# Side-chain replacements in a minibinder against an EfeO-type cupredoxin-like protein

The target was an EfeO-type cupredoxin-like domain-containing protein: MKTLNRRDFGVQLGLALAAAMLLPATKARADDMDVHIDNFVFQPAELKIKVGTTVTWTNRDDIPHTVVSAGKFRSKTLDTDDKFSFTFTNAGEYKYFCSLHPHMTGMIKVE

The starting binder was a three-helix miniprotein of 63 residues: MDPEEAKNMPKTKEGTERYHNQLLKDLRDELKNGGLSEKEAAETKQEMKEVRAIQKRKLKKFQ

Co-folded model of the target and the binder:
Amino acid sequence: MKTLNRRDFGVQLGLALAAAMLLPATKARADDMDVHIDNFVFQPAELKIKVGTTVTWTNRDDIPHTVVSAGKFRSKTLDTDDKFSFTFTNAGEYKYFCSLHPHMTGMIKVE
Amino acid sequence: MDPEEAKNMPKTKEGTERYHNQLLKDLRDELKNGGLSEKEAAETKQEMKEVRAIQKRKLKKFQ
Repeated sequence: MKTLNRRDFGVQLGLALAAAMLLPATKARADDMDVHIDNFVFQPAELKIKVGTTVTWTNRDDIPHTVVSAGKFRSKTLDTDDKFSFTFTNAGEYKYFCSLHPHMTGMIKVE
Repeated sequence: MDPEEAKNMPKTKEGTERYHNQLLKDLRDELKNGGLSEKEAAETKQEMKEVRAIQKRKLKKFQ
């Protein structure tokens, strides 16, 4: 059921300047982190990375999905096993969603 | 169509066809009624084009 405009989640992502993050010393990697799109969920839904990290989304569902953060990045429509990658060069919190299924949301926290 | 029903639909030709047709209908309704900016409308039209291409590819698996 779709009760929200598919664009509503994207307009809230103007907060580029999150200062020094007090995150645990999880091993945030600069090179490669993976997010899977499976069963209408981004896995993990929240990911903490260092500035310079490239994140790759892979669609594991038999149905199409997208990865969208308004003003920041937008994937093509991803068929099964398609991938989208983005390199995060600025610290901050990046909310994103699937434009085809707007209640599917995720977060990248960059420190 | 709810996401759980959509998850199970790709297992048959009819289900695949129905899911993608419903998705295209939802996108068309968004173009018509969603109050989209010019940029957002262009993005939605591009998504529809891509969904149609995906649908065509997936339906060929049942031939």

The site consisted mostly of target loops. Binder helix 1 lay against target N39, F40 and D62, while helix 2 covered a largely nonpolar patch formed by target I63, P64, L100 and H101. Helix 3 followed a polar stretch from target R74 and S99, past T77, to D79 and T80.

Nothing was tested at the bench, and all structures and effects on binding were computed predictions. Each design was built on the best one so far, called the reference, and compared with it. Residues belong to the binder unless identified as the target's.

## I54H

Judged against the starting reference, I54H conferred greatly diminished predicted binding. I54, on helix 3, had rested against target T77 and D79. With histidine there, the binder could not be placed reliably, so no new contacts could be read. A polar ring may have fitted this spot less well than a branched hydrocarbon.

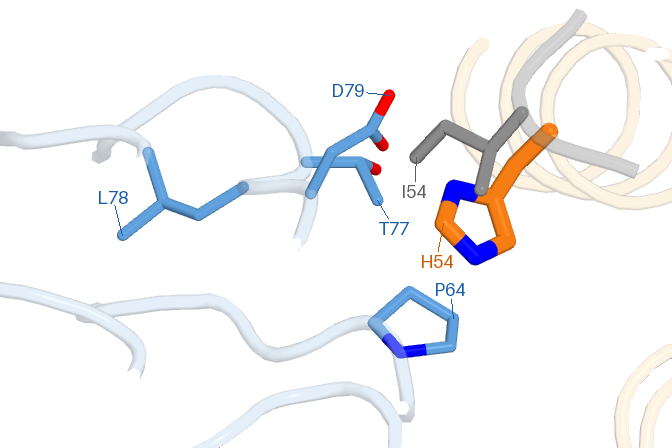
I54H beside target P64, T77, L78 and D79, with the old side chain gray, the new one orange and target residues blue. Only one of the repeated predictions is pictured each time, with dashes for its possible hydrogen bonds; the description keeps to bonds found in a majority of the models.

## K58H

With K58H, the binder was predicted to rank below the reference. K58, on helix 3, had formed a salt bridge with target D79 and hydrogen bonds to target T80 and the D62 backbone. Histidine touched and hydrogen-bonded only to D79. Its shorter reach and mostly neutral ring probably cost more than a new contact between L23 and target P64 returned.

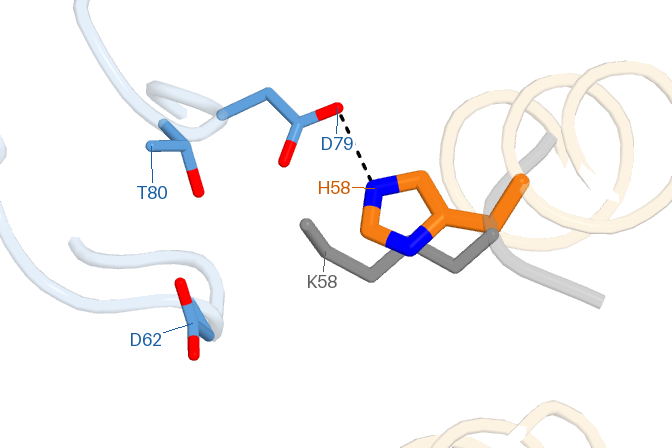
K58H with target D62, D79 and T80.

## E50K

In the calculations, E50K appeared to compromise binding severely. E50, on helix 3, had lain against target T77 and hydrogen-bonded to both its side chain and its backbone. The lysine variant gave no dependable bound structure. Lysine cannot accept hydrogen bonds as a carboxylate does, which offered a plausible explanation.

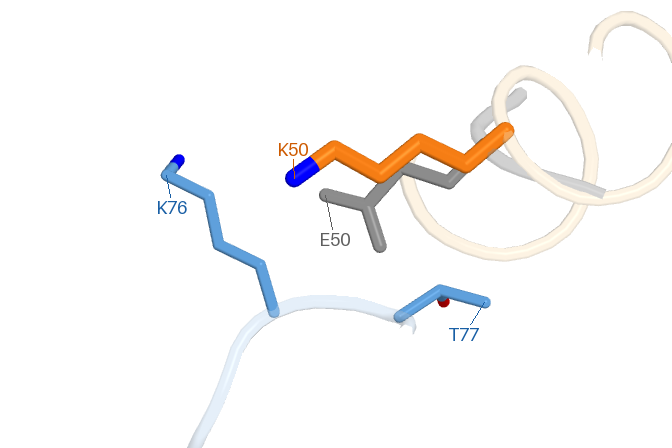
E50K near target K76 and T77.

## G34L

Computed against the target, G34L came out about level with the reference and was not kept. G34, in the loop between helices 2 and 3, had made a backbone hydrogen bond to target N5. Leucine found no lasting partner, suggesting that this peripheral bond contributed little.

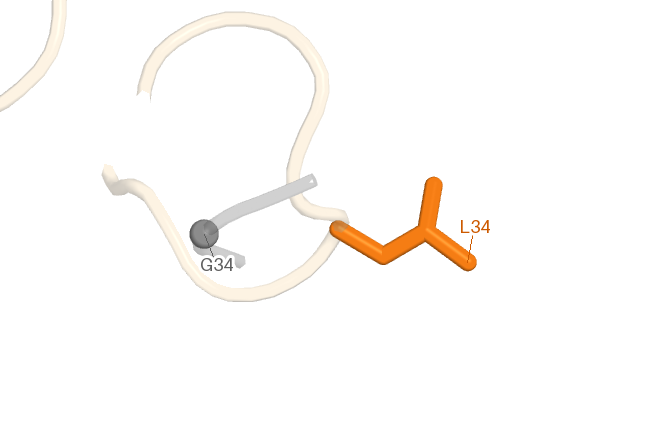
G34L, with the old binder laid onto the new pose and no target residue near enough to draw.

## H20Y+D26R

Relative to the reference, H20Y+D26R conferred improved predicted binding, and this design became the new reference. Both replacements lay on helix 2. Tyrosine rested on target P64 as histidine had. D26 had only grazed target R6, whereas arginine hydrogen-bonded to the backbone of target S99 and L100. The binder also shifted, and I54 gained contact with target P64. Tyrosine rings pair well with proline, and arginine with backbone carbonyls, so either replacement could have been responsible.

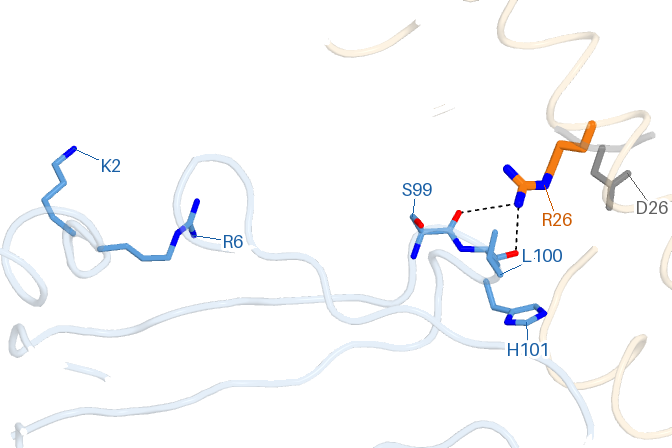
D26R among target K2, R6, S99, L100 and H101.

## E47D

Carrying E47D, the binder was expected to fall below the new reference. E47, on helix 3, had made a salt bridge with target R74 and a hydrogen bond to target S99. Aspartate preserved both and touched target L100, but K58 lost its hydrogen bond to target T80. Reaching the same partners with a shorter side chain may have disturbed the seating of the helix.

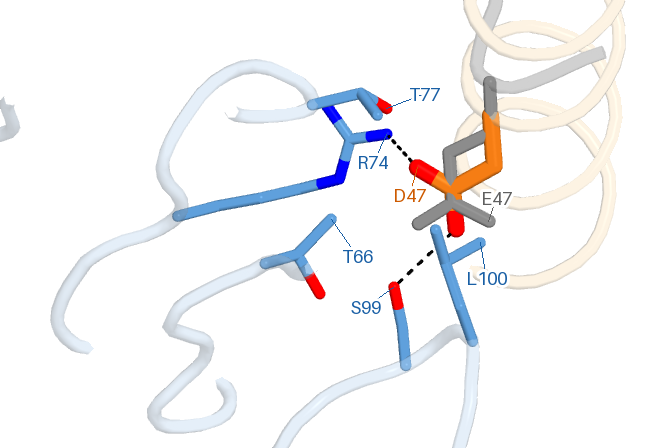
E47D with target T66, R74, T77, S99 and L100.

## A6V+L23I+E47Y+K58Q

As modelled, A6V+L23I+E47Y+K58Q appeared to weaken binding greatly. V6 added target I63 to its contact with target F40, while I23 only brushed target L100, where leucine had been seated. Y47 spread across target T66, V68, R74, K76 and S99 and hydrogen-bonded to the S75 backbone, but gave up the R74 salt bridge. Q58 lost the bonds to target D79 and T80. The added packing apparently could not make up for the lost charge pairs, although no single replacement could be blamed.

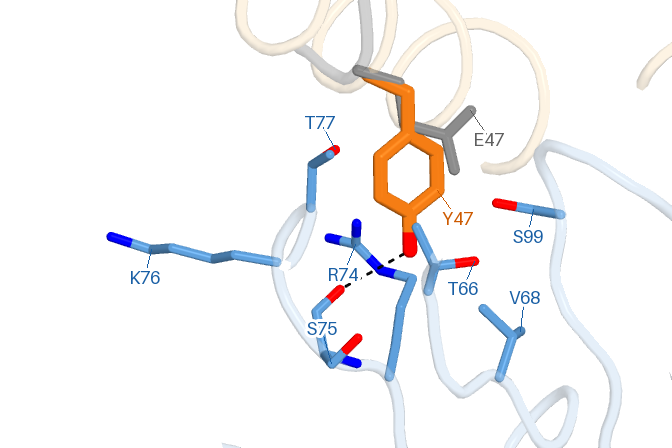
E47Y against target T66, V68, R74, S75, K76, T77 and S99.

## E50T+R57Y

The prediction placed E50T+R57Y far below the reference. Threonine still touched target T77 but made neither of glutamate's hydrogen bonds. Farther along helix 3, tyrosine gave up the salt bridge from R57 to target D79 and found no steady substitute. I54 also lost contact with target D79, and K58 its bond to target T80, suggesting that the pair had loosened this whole stretch.

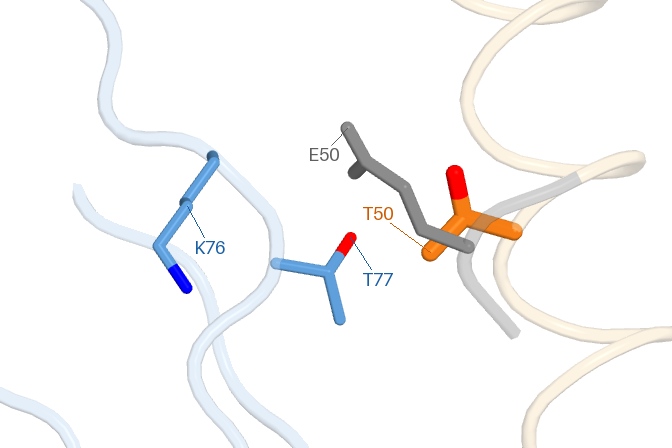
E50T near target K76 and T77.

## P10L+R26D+E30L+E47D

Compared with the reference, P10L+R26D+E30L+E47D conferred essentially no change in predicted binding and was not adopted. On helix 1, L10 reached target D62 and I63, where proline had no persistent contact in the reference. D26 lost arginine's backbone bonds, position 30 stayed clear of the target, and D47 retained its bonds to target R74 and S99. Since E47D alone had been unfavorable, the other replacements together probably offset it.

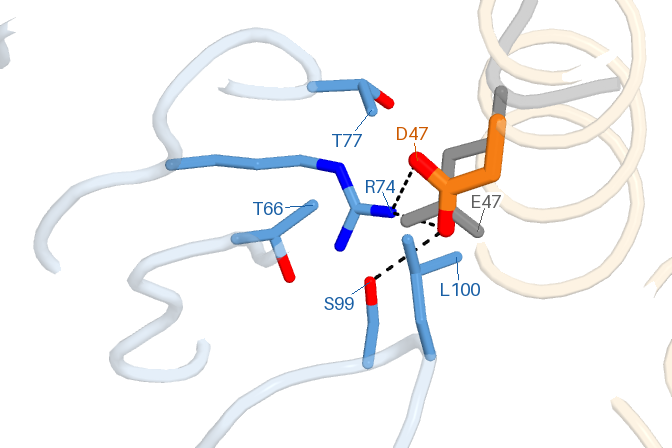
E47D in the combined design, with target T66, R74, T77, S99 and L100.

## L27M+E43D

With L27M+E43D, the binder was predicted to rank alongside the reference, which stayed in place. Methionine, on helix 2, settled against target L100, which L27 had only skimmed. Aspartate, on helix 3, kept the packing and salt bridge with target R74. Both replacements conserved the chemistry of their positions and seemed tolerated as a pair.

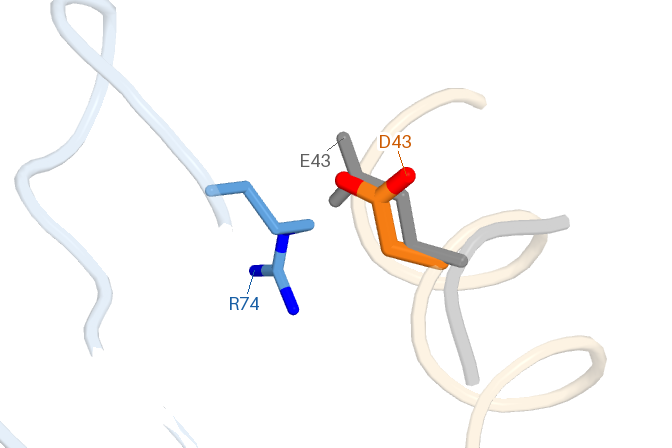
E43D beside target R74.

## K7M+R26E

According to the calculations, K7M+R26E appeared to compromise binding. Methionine, on helix 1, lay against target N39 and F40 just as lysine had. E26 traded the backbone bonds to target S99 and L100 for a salt bridge with target R6, which L27 and E30 also engaged. These new contacts near the target's N-terminus brought no net benefit, and the cost could not be assigned to either replacement.

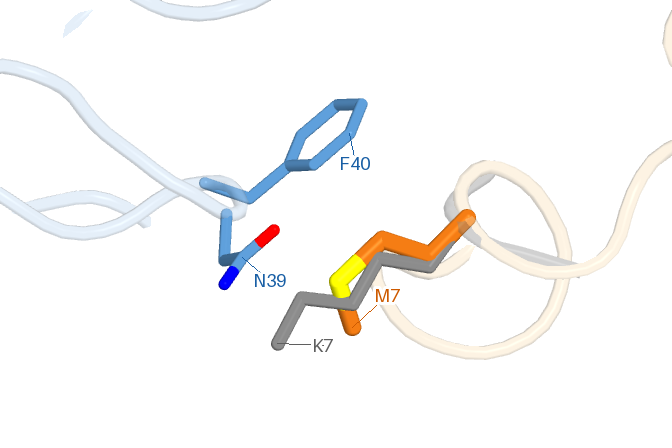
K7M with target N39 and F40, the old binder laid onto the new pose.

## I54H in the H20Y+D26R background

Modelling against the target put I54H below the reference. This time a bound structure could be read. Isoleucine had touched target P64, T77 and D79; histidine packed against P64 and D79 and hydrogen-bonded to T77 and D79. Meanwhile K58 lost its bond to target T80. The new hydrogen bonds perhaps failed to repay the cost of stripping water from a polar ring.

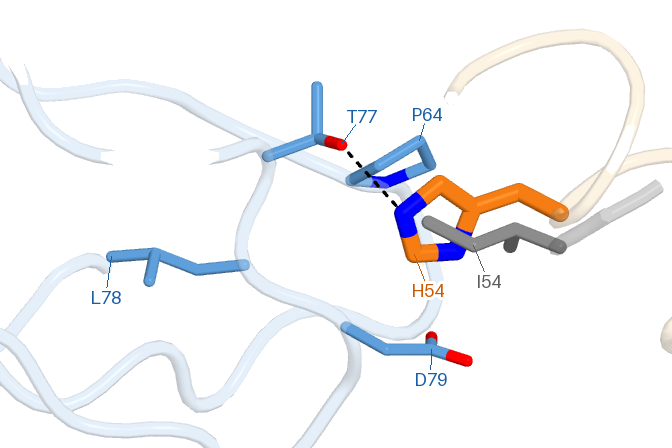
I54H with target P64, T77, L78 and D79.

## M1L+L23A+L27F+E50R

Set against the reference, M1L+L23A+L27F+E50R conferred sharply diminished predicted binding. Previously M1 had brushed target H101, L23 and more lightly L27 had met target L100, and E50 had hydrogen-bonded to target T77. The variant had no trustworthy placement. A positive charge at position 50 was a likely contributor, given E50K, but the other replacements were not tested separately.

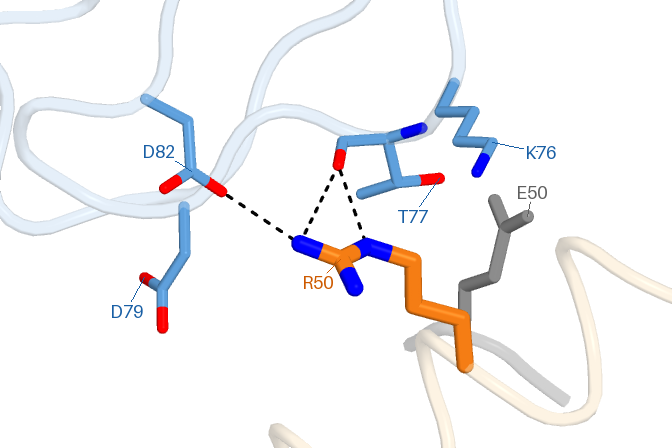
E50R near target K76, T77, D79 and D82.

## R26E+E43R

Bearing R26E+E43R, the binder was expected to rank below the reference. E26 lost arginine's backbone bonds and held no stable contact. R43 still lay against target R74, but a salt bridge had become a close pair of positive charges. Repulsion was a reasonable explanation, though R26E may have shared the cost.

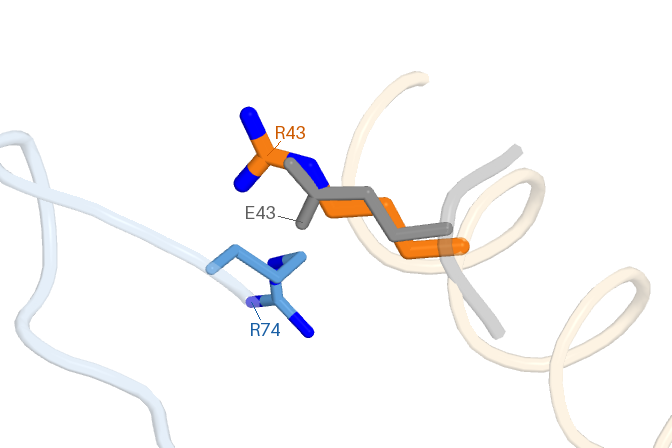
E43R beside target R74.

## R26A+E47I

In the prediction, R26A+E47I appeared to impair binding heavily. Alanine could not reach the target backbone as arginine had. Isoleucine gave up the bonds to target R74 and S99 and made only glancing contacts. V51 also parted from target L100, and I54 from target P64. A branched nonpolar residue seemed ill suited to position 47, although its effect was not isolated.

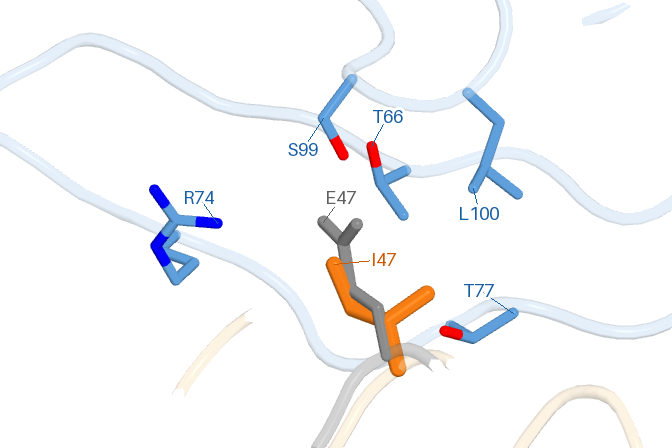
E47I with target T66, R74, T77, S99 and L100.

## E47Q

The computed comparison placed E47Q below the reference. Glutamine kept the hydrogen bond to target S99 and touched target L100, but could not form the salt bridge with target R74. Because glutamine is nearly the same size as glutamate, this was the cleanest indication that the charge at position 47 mattered.

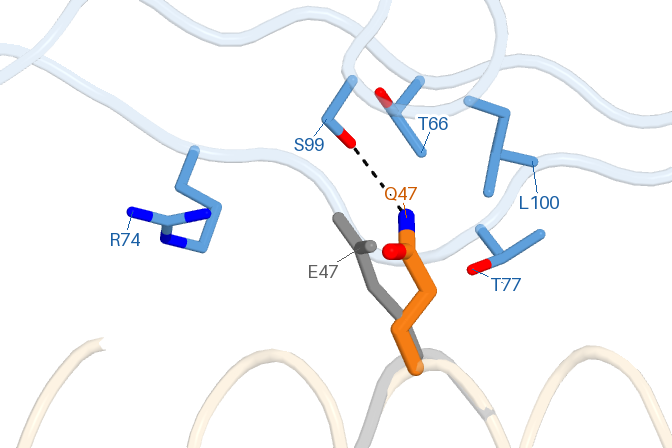
E47Q with target T66, R74, T77, S99 and L100.

## P10I

Judged against the reference, P10I conferred improved predicted binding and was carried forward. Where proline had lacked a steady partner, isoleucine packed against target D62 and I63, and nearby K7 gained a hydrogen bond to target N39. The larger nonpolar side chain probably extended the interface, much as leucine had earlier. Removing proline may also have eased the geometry of helix 1.

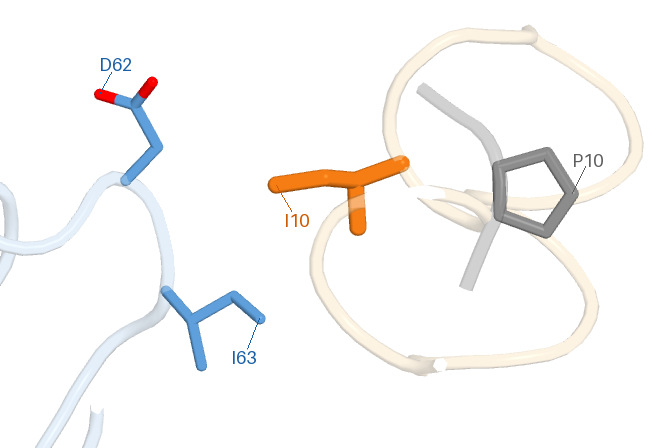
P10I with target D62 and I63, the old binder laid onto the new pose.

## D2S+Q22M+R26D+E30L

With D2S+Q22M+R26D+E30L, the binder was predicted to rank above the P10I reference, and all four replacements were kept. None of the new side chains held a lasting target contact, and R26D removed a hydrogen bond to the backbone of target L100. K7 gained packing against target N39, while L23 left target L100 and I54 left target P64. The contacts did not explain the improvement. The result did suggest that R26 was dispensable in this background.

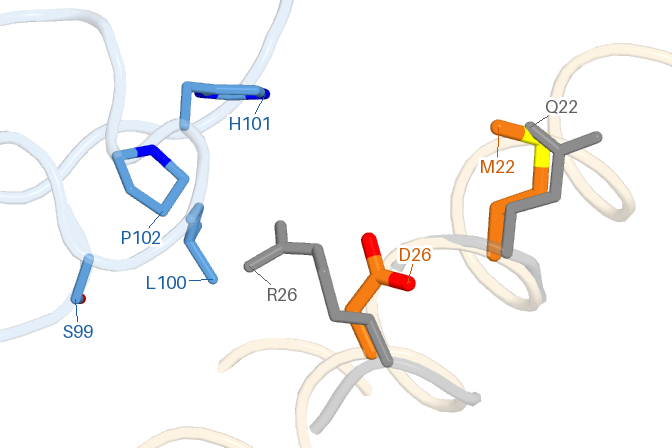
R26D and Q22M with target S99, L100, H101 and P102.

## The resulting binder

The last design was the best overall, with a confidently modelled interface and predicted binding far better than that of the start. It carried D2S+P10I+H20Y+Q22M+E30L, position 26 having returned to aspartate.

Its sequence was: MSPEEAKNMIKTKEGTERYYNMLLKDLRDLLKNGGLSEKEAAETKQEMKEVRAIQKRKLKKFQ

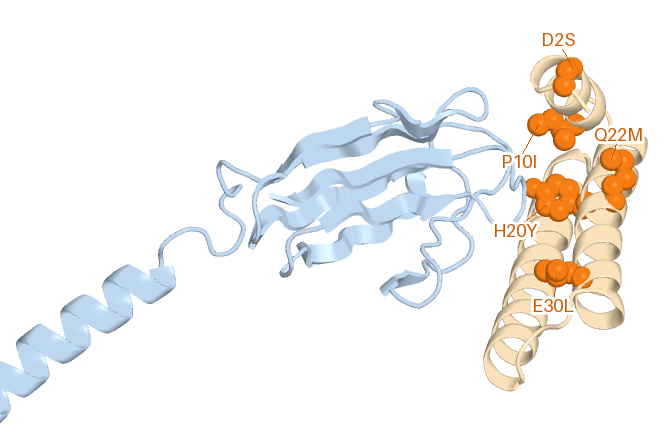
The whole final complex, with the target pale blue, the binder pale orange and side chains that differ from the start as orange spheres.

## What the target asked of a binder

The predictions favored a helix 3 closely matched to the target's polar stretch. Position 47 did best as glutamate, apparently needing both its charge and its length opposite target R74 and S99. Position 50 favored glutamate, hydrogen-bonded to target T77, and position 54 preferred isoleucine to histidine. Long, positive side chains at 57 and 58 complemented target D79, and either acid at 43 could pair with target R74, although the evidence for 43 and 57 came only from combined replacements.

Elsewhere the predictions favored mostly nonpolar packing. Isoleucine at position 10, against target D62 and I63, was the only gain traced to a single replacement. The best design also set P3 and A6 on target F40, K7 on target N39, Y19 on target I63 with a hydrogen bond to target H101, Y20 on target P64, and L27 and V51 on target L100.

The predictions disfavored designs with a positive charge at 43 or 50, a neutral residue at 47, or histidine or glutamine at 58. Extra contacts were a poor guide by themselves: the favored designs preserved the charged and hydrogen-bonding residues of helix 3 and made their changes elsewhere.